A leucine in a short loop of the target, a Tat pathway signal protein from an unclassified Rhizobium, marked the site: it lay against two aromatic framework residues of the starting nanobody. Every structure and every effect on binding described here was predicted by computation, and none was measured.

Target sequence: MMAAATLPGQLLAQEARLSVELNEVAPSEKGCKLTFVATNGLARSLDKASFEFVLFDGKGLVERMAVLDFRDLPAGKMKVRQFDLAGTKCDQVKSLLINDAPVCTGEGVAKDACMKALATGSKLPVELKG

Starting nanobody, numbered sequentially along its chain: QVQLQESGGGLVQPGGSLRLSCAASGSTFIPDIMGWYRQDPGKGRELVALIFKGGNTYYAGSVKGRFTISRDNAKNTVYLEMSSLKPEDTAVYYCNAVYFDASGTKSSFWGQGTQVTVSS

Modelled complex:
């Protein structure tokens, strides 16, 4: 009983995050394919979540903006989302920023919930910030 | 053809404040992004701050909490309020305006730069 009381409190401190992790950046036939792993740690499912991404080159210049539709993100679930950015050269993608969540919807979900809960990461040298 | 005109640079003591302004003219479209970059002699330009058409902002870590970027879309003007200035903020500051067309093609325009010097 005492051990259970201390452990649940620590786990609850981490539960309010919507995690988006860059997993792969790979050339595609028409551009650059980005792979993300999104984990919805919120108590509420997201019926639709879209994020505005900003792509930076090695000099910190903005090369592209794109709104990427992560579709539904059910509460407690991990989803893989891939996006093929036509006309984007992968070697020009040096870092990424999630600037906004223009769509963040679900029952009981506040408009600003996606950005407020956002936690970003990367498995790659390409940084993902948010 | 888009033209950018910067103003507000100068000499200021450490801990002081300056306000930079940059007006974009020559286009009927509001820039998708306006921003400030800075450059030390002999180095490349580094990002300082961006402001997006919708009002969201992004700051380099070295200036976050000290600098505030804002824009007036009616005037196509971006501002950089700089406070708690440090000698390391000494640089030429360049205004940038970025437009994306319907196909996502980027057009990027630069001002000529304004010197900011933080020295006692």
């Amino acid at each position: 009983m005492m051990a259970a009381a201390t452990l649940p409190g620590q786990l609850l401190a981490q539960e309010a995050r919507l995690s988006v992790e860059l997993n792969e950046v790979a050339p595609s036939e028409k551009g650059c394919k980005l792979t993300f792993v999104a984990t919805n740690g919120l108590a509420r499912s997201l019926d639709k979540a879209s994020f505005e991404f900003v792509l930076f080159d090695g000099k910190g210049l903005v090369e592209r903006m794109a709104v990427l539709d992560f579709r539904d993100l059910p509460a407690g679930k991990m989803k893989v989302r891939q996006f093929d950015l036509a006309g984007t050269k992968c070697d020009q993608v040096k870092s990424l920023l999630i600037n906004d969540a223009p769509v963040c919807t679900g029952e009981g979900v506040a408009k600003d919930a996606c950005m407020k809960a956002l936690a970003t990461g990367s498995k790659l040298p390409v940084e993902l910030k948010g | 053809q888009v033209q950018l005109q910067e103003s507000g640079g100068g000499l200021v003591q450490p801990g002081g404040s300056l306000r930079l302004s940059c007006a974009a003219s020559g286009s009927t479209f509001i820039p998708d992004i306006m921003g400030w970059y800075r450059q030390d002699p002999g180095k490349g330009r580094e990002l300082v701050a961006l402001i997006f058409k919708g009002g969201n902002t992004y700051y380099a870590g070295s200036v976050k909490g000290r600098f505030t970027i804002s824009r007036d879309n009616a005037k196509n003007t971006v501002y950089l309020e700089m406070s708690s200035l440090k000698p390391e903020d000494t640089a030429v500051y360049y205004c940038n305006a970025v437009y994306f067309d319907a196909s996502g093609t980027k057009s990027s325009f630069w001002g000529q730069g304004t010197q900011v010097t933080v020295s006692s």

That leucine was L61. The target's loop ran from K59 to V62, and the neighbouring strands presented V54, F56, E63, R64, M65, L97, N99 and K129. Each step mutated the incumbent, the best design so far, and was compared with it.

## Step 1: position 106

The mutation was K to N at position 106, in CDR3. The lysine formed a salt bridge with the target's E63 and a hydrogen bond to the V62 backbone. The variant was expected to be a much weaker binder and was discarded. No reliable pose emerged, probably because asparagine lacks both the reach and the charge.

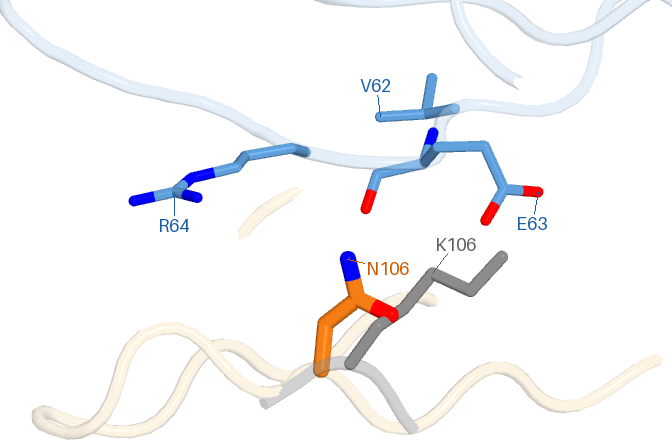
K to N at position 106, overlaid on the earlier pose near V62, E63 and R64, with the old side chain gray, the new one orange and target residues blue. Dashes in these pictures mark polar contacts in a single prediction; the description keeps to bonds found in a majority of the models.

## Step 2: position 106

K to R at position 106 replaced the same lysine, partner to the target's V62 and E63. A weaker binder was expected, so lysine stayed. Arginine kept both the salt bridge and the hydrogen bond, and the contacts left the loss unexplained.

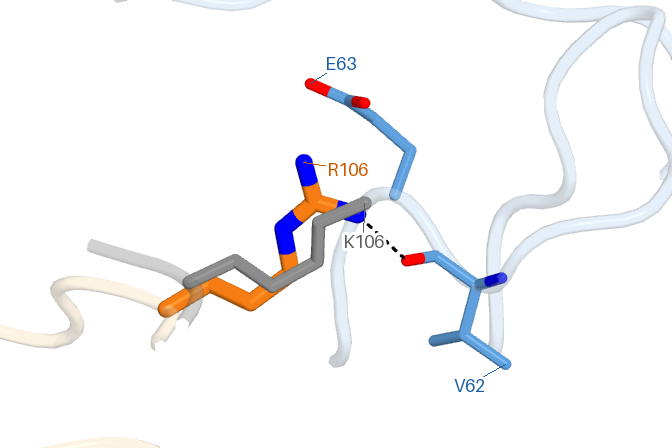
K to R at position 106, with target V62 and E63.

## Step 3: position 52

In CDR2, F to T at position 52 removed a ring that rested on the target's V54, M65 and N99. This design was rejected, being expected to bind far more weakly. It had no dependable placement; threonine presumably covered too little of this largely hydrophobic patch.

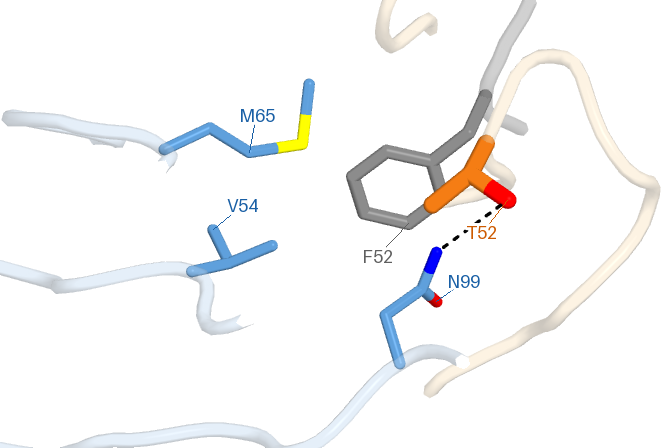
F to T at position 52, with target V54, M65 and N99.

## Step 4: position 52

F to Y at position 52 added a hydroxyl to the ring lying against the target's V54, M65 and N99. The prediction was a much weaker binder, and phenylalanine remained. The pose was uncertain, perhaps because the hydroxyl found neither room nor a partner.

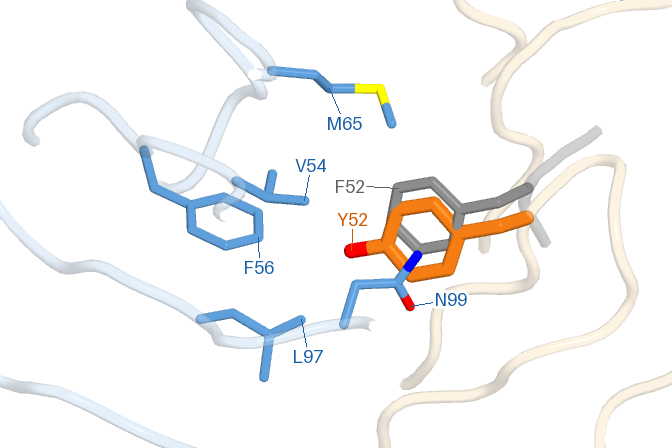
F to Y at position 52, with target V54, F56, M65, L97 and N99.

## Step 5: position 108

S to M at position 108 changed a CDR3 serine that had no consistent contact with the target. The variant was expected to be a stronger binder and became the incumbent. Methionine reached the target's L61, likely extending the hydrophobic cover that the binder's Y37 and W110 already provided.

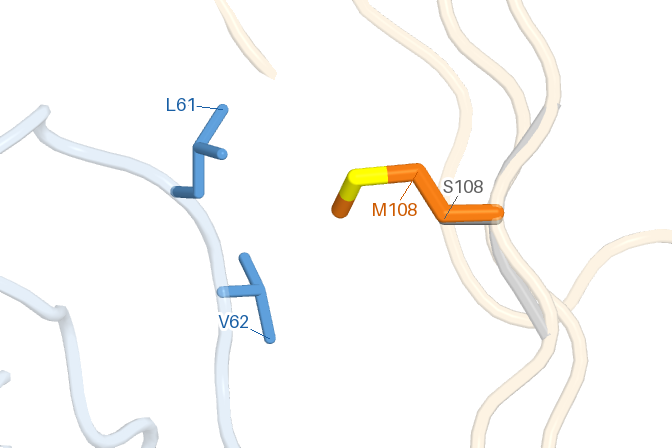
S to M at position 108, with target L61 and V62.

## Step 6: position 58

Y to V at position 58 replaced a CDR2 tyrosine that lay against the target's L97 and hydrogen-bonded to K129. Expected to be a weaker binder, the variant was dropped. Valine only grazed L97 and N99, apparently too short to pack well, and it had no hydroxyl to offer K129.

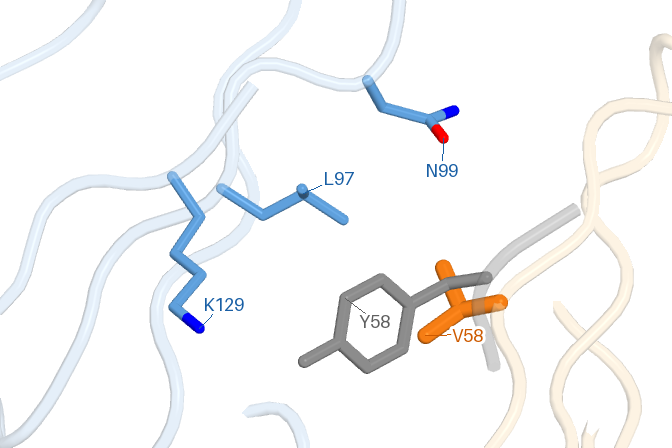
Y to V at position 58, with target L97, N99 and K129.

## Step 7: position 52

F to L at position 52 put an aliphatic chain where the ring met the target's V54, M65 and N99. A far weaker binder was predicted, and the incumbent stood. Leucine touched the target's E52 and M65 instead. The binder's N56 traded its hydrogen bond to the N99 backbone for one to the target's D100, while the binder's L47 and M108 gained contacts with the target's F56 and V62, respectively. These shifts suggested that phenylalanine's flat shape helped set the pose.

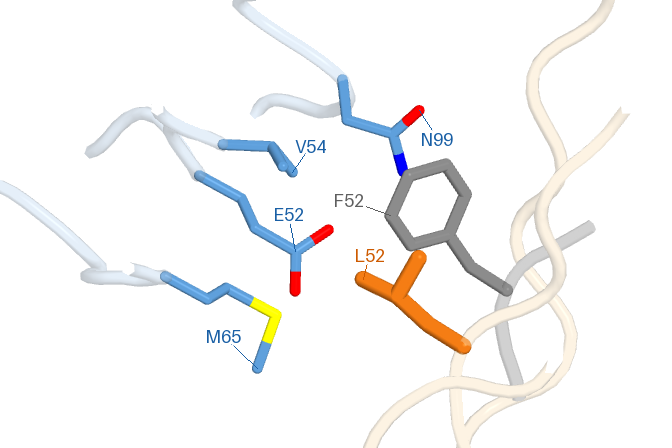
F to L at position 52, with target E52, V54, M65 and N99.

## Step 8: position 100

The CDR3 mutation F to A at position 100 removed a ring spanning the target's V62, R64 and M65. The result was expected to be a much weaker binder and was set aside. Alanine scarcely reached M65. The binder's K106 now leaned on V62 but lost its hydrogen bond and salt bridge, and M108 left L61, so the ring probably braced its whole loop.

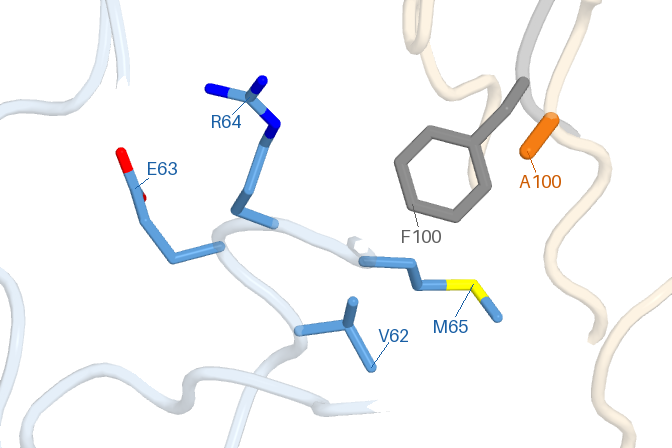
F to A at position 100, with target V62, E63, R64 and M65.

## Step 9: position 108

M to W at position 108 enlarged the side chain resting on the target's L61. Methionine was retained, since the variant was expected to be a far weaker binder. Tryptophan touched both L61 and V62, but the binder's K106 exchanged its hydrogen bond to the V62 backbone for simple packing. The rigid bulk may have crowded that lysine.

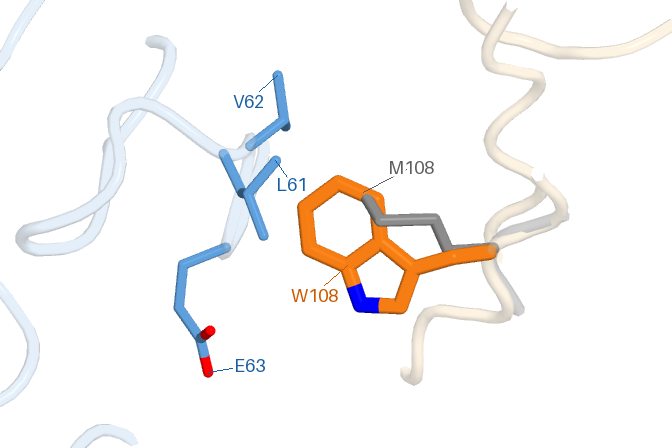
M to W at position 108, with target L61, V62 and E63.

## Step 10: position 100

F to S at position 100 placed a small polar residue where the ring covered the target's V62, R64 and M65. The expectation was a much weaker binder, which was not kept. No trustworthy pose was found, consistent with a need for hydrophobic bulk here.

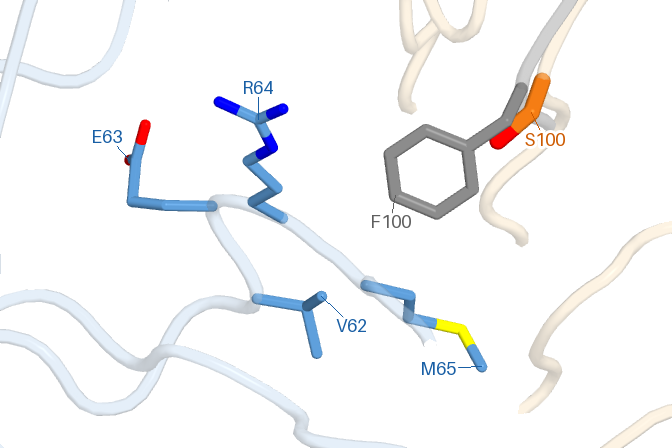
F to S at position 100, overlaid on the earlier pose near target V62, E63, R64 and M65.

## Step 11: position 58

Y to Q at position 58 exchanged the tyrosine that engaged the target's L97 and K129 for a flexible amide. The design was expected to be a weaker binder, so tyrosine stayed. Glutamine held L97 but, like valine, missed K129, suggesting that tyrosine's value lay in reaching both.

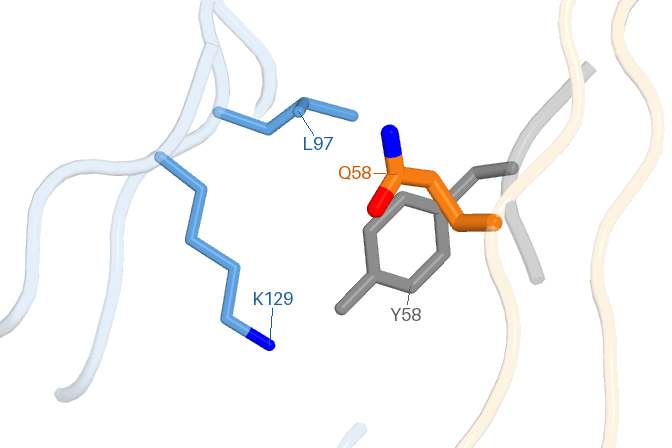
Y to Q at position 58, with target L97 and K129.

## Step 12: position 100

F to L at position 100 substituted a smaller hydrophobe for the ring on the target's V62, R64 and M65. It gave a predicted weaker binder and was not adopted. Leucine retained only M65, while the binder's K106 gained packing on V62. Partial coverage probably made the loss milder than with alanine or serine.

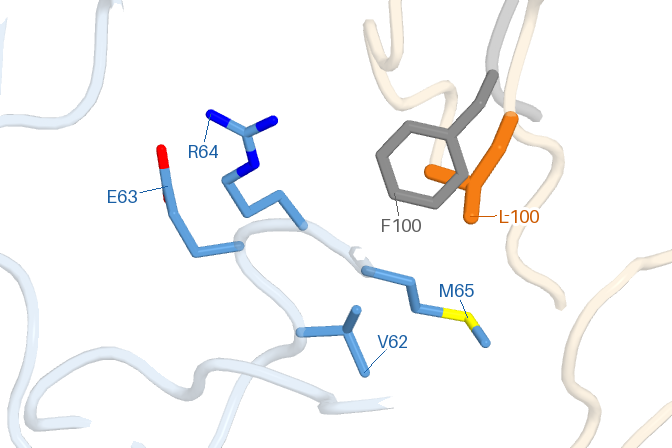
F to L at position 100, with target V62, E63, R64 and M65.

## Step 13: position 100

F to D at position 100 introduced a negative charge where phenylalanine touched the target's V62, R64 and M65. A much weaker binder was expected, and the mutation was abandoned. The complex could not be placed reliably. Any attraction to R64 was probably outweighed by lost packing and the nearby acidic E63.

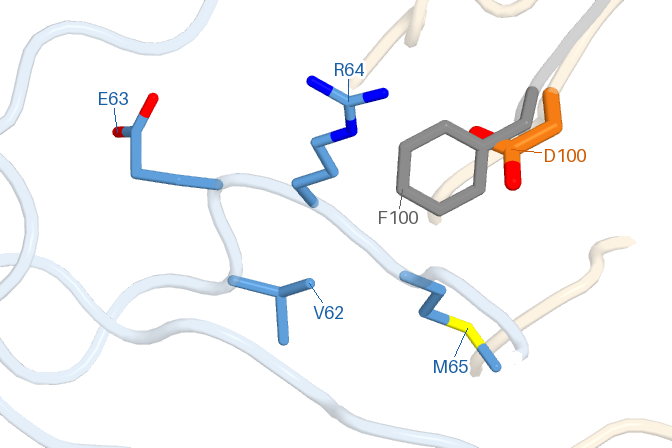
F to D at position 100, overlaid on the earlier pose near target V62, E63, R64 and M65.

## Step 14: position 50

L to E at position 50 changed a CDR2 leucine that sat against the target's F56. The variant, expected to be a far weaker binder, was discarded. It lacked a credible pose, likely because burying a carboxylate against an aromatic ring is costly.

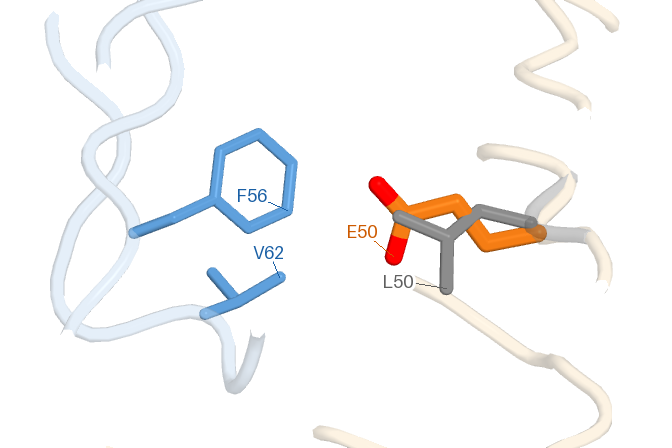
L to E at position 50, overlaid on the earlier pose near target F56 and V62.

## Step 15: position 50

L to Y at position 50 swapped the leucine on the target's F56 for an aromatic residue. Leucine was kept, as the prediction was a much weaker binder. The pose was again unresolved; the space seemed to suit a compact, nonpolar side chain.

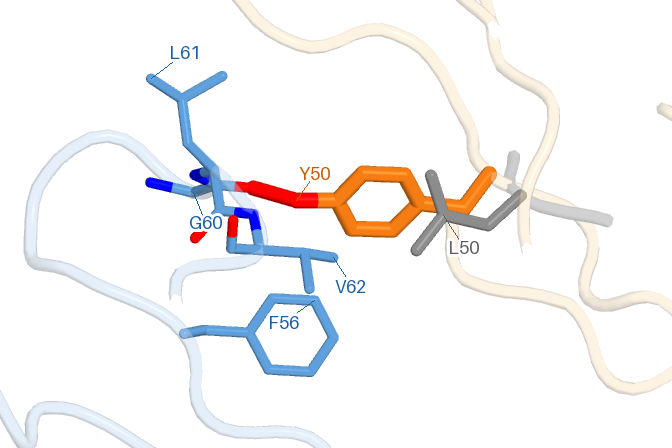
L to Y at position 50, with target F56, G60, L61 and V62.

## Step 16: position 56

N to W at position 56 replaced a CDR2 asparagine that hydrogen-bonded to the backbone of the target's N99. This design was expected to be a far weaker binder and went no further. No firm pose emerged. Tryptophan may have been too large to sit there and preserve the bond.

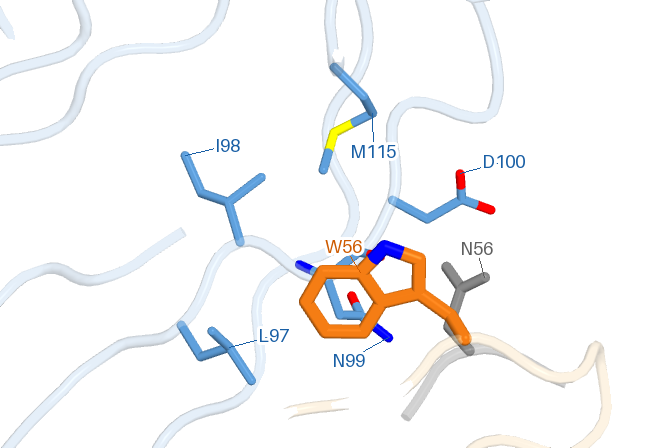
N to W at position 56, with target L97, I98, N99, D100 and M115.

## Step 17: position 31

P to F at position 31 altered a CDR1 proline with no persistent contact to the target. A stronger binder was expected, and the variant took over as incumbent. Phenylalanine made no persistent contact either, so the contacts did not explain the gain. A change in CDR1 conformation was one possibility.

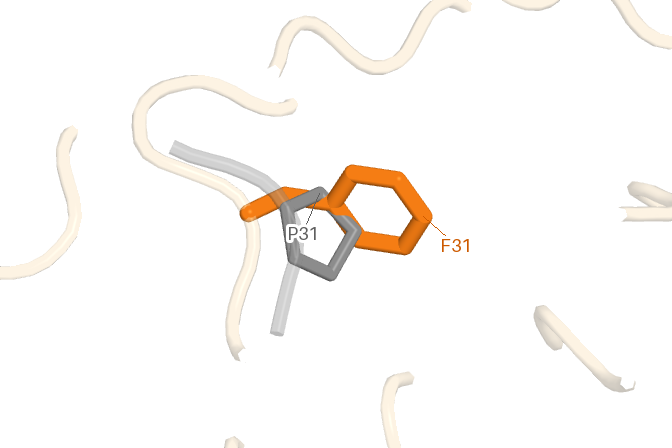
P to F at position 31, with no target residue near enough to be drawn.

## Step 18: position 108

M to T at position 108 shortened the side chain lying on the target's L61. The variant was expected to be a weaker binder, and methionine stayed. Threonine, like the original serine, had no stable contact and was presumably too short.

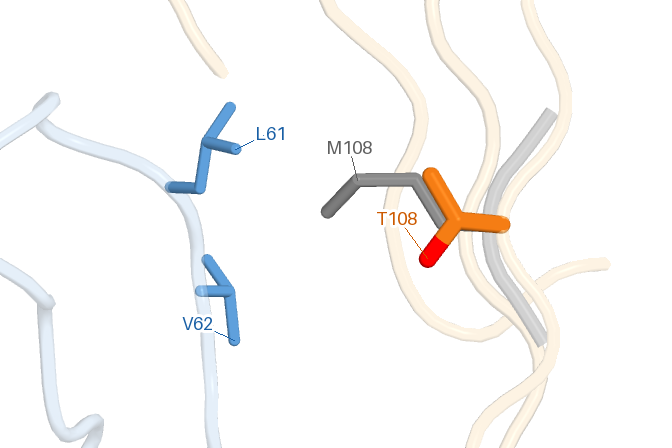
M to T at position 108, with target L61 and V62.

## The resulting design

The best design carried S to M at position 108 and P to F at position 31. It was expected to be a much stronger binder than the starting nanobody, although its interface was modelled with only moderate confidence.

Final sequence: QVQLQESGGGLVQPGGSLRLSCAASGSTFIFDIMGWYRQDPGKGRELVALIFKGGNTYYAGSVKGRFTISRDNAKNTVYLEMSSLKPEDTAVYYCNAVYFDASGTKSMFWGQGTQVTVSS

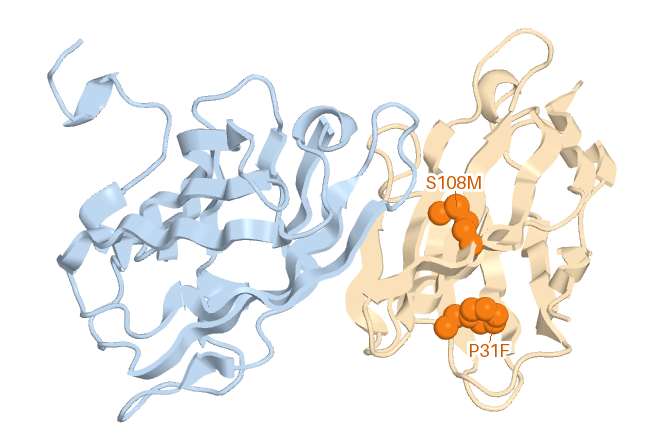
The final complex, with the target pale blue, the binder pale orange and side chains differing from the start as orange spheres.

## What the target wanted

The predictions favored closely fitted hydrophobic side chains at the centre of the site. The binder's F52 covered the target's V54, M65, L97 and N99, its F100 spanned V62, R64 and M65, and its L50 met the target's F56. A long, flexible methionine at position 108 suited the target's L61, alongside the binder's Y37 and W110. Those two residues, and the binder's I33 on V62 and M65, were never varied.

Around this core, the predictions favored lysine at position 106 for the target's E63 and the V62 backbone, asparagine at 56 for the N99 backbone, and tyrosine at 58 for L97 and K129. Phenylalanine was preferred to proline at 31, for no evident reason.

The changes to avoid were small or polar residues at binder positions 52 and 100, acids at 50 and 100, short side chains at 58, 106 and 108, and large rings at 50, 56 and 108. Even conservative exchanges, tyrosine at 52, leucine at 52 or 100 and arginine at 106, were expected to weaken binding.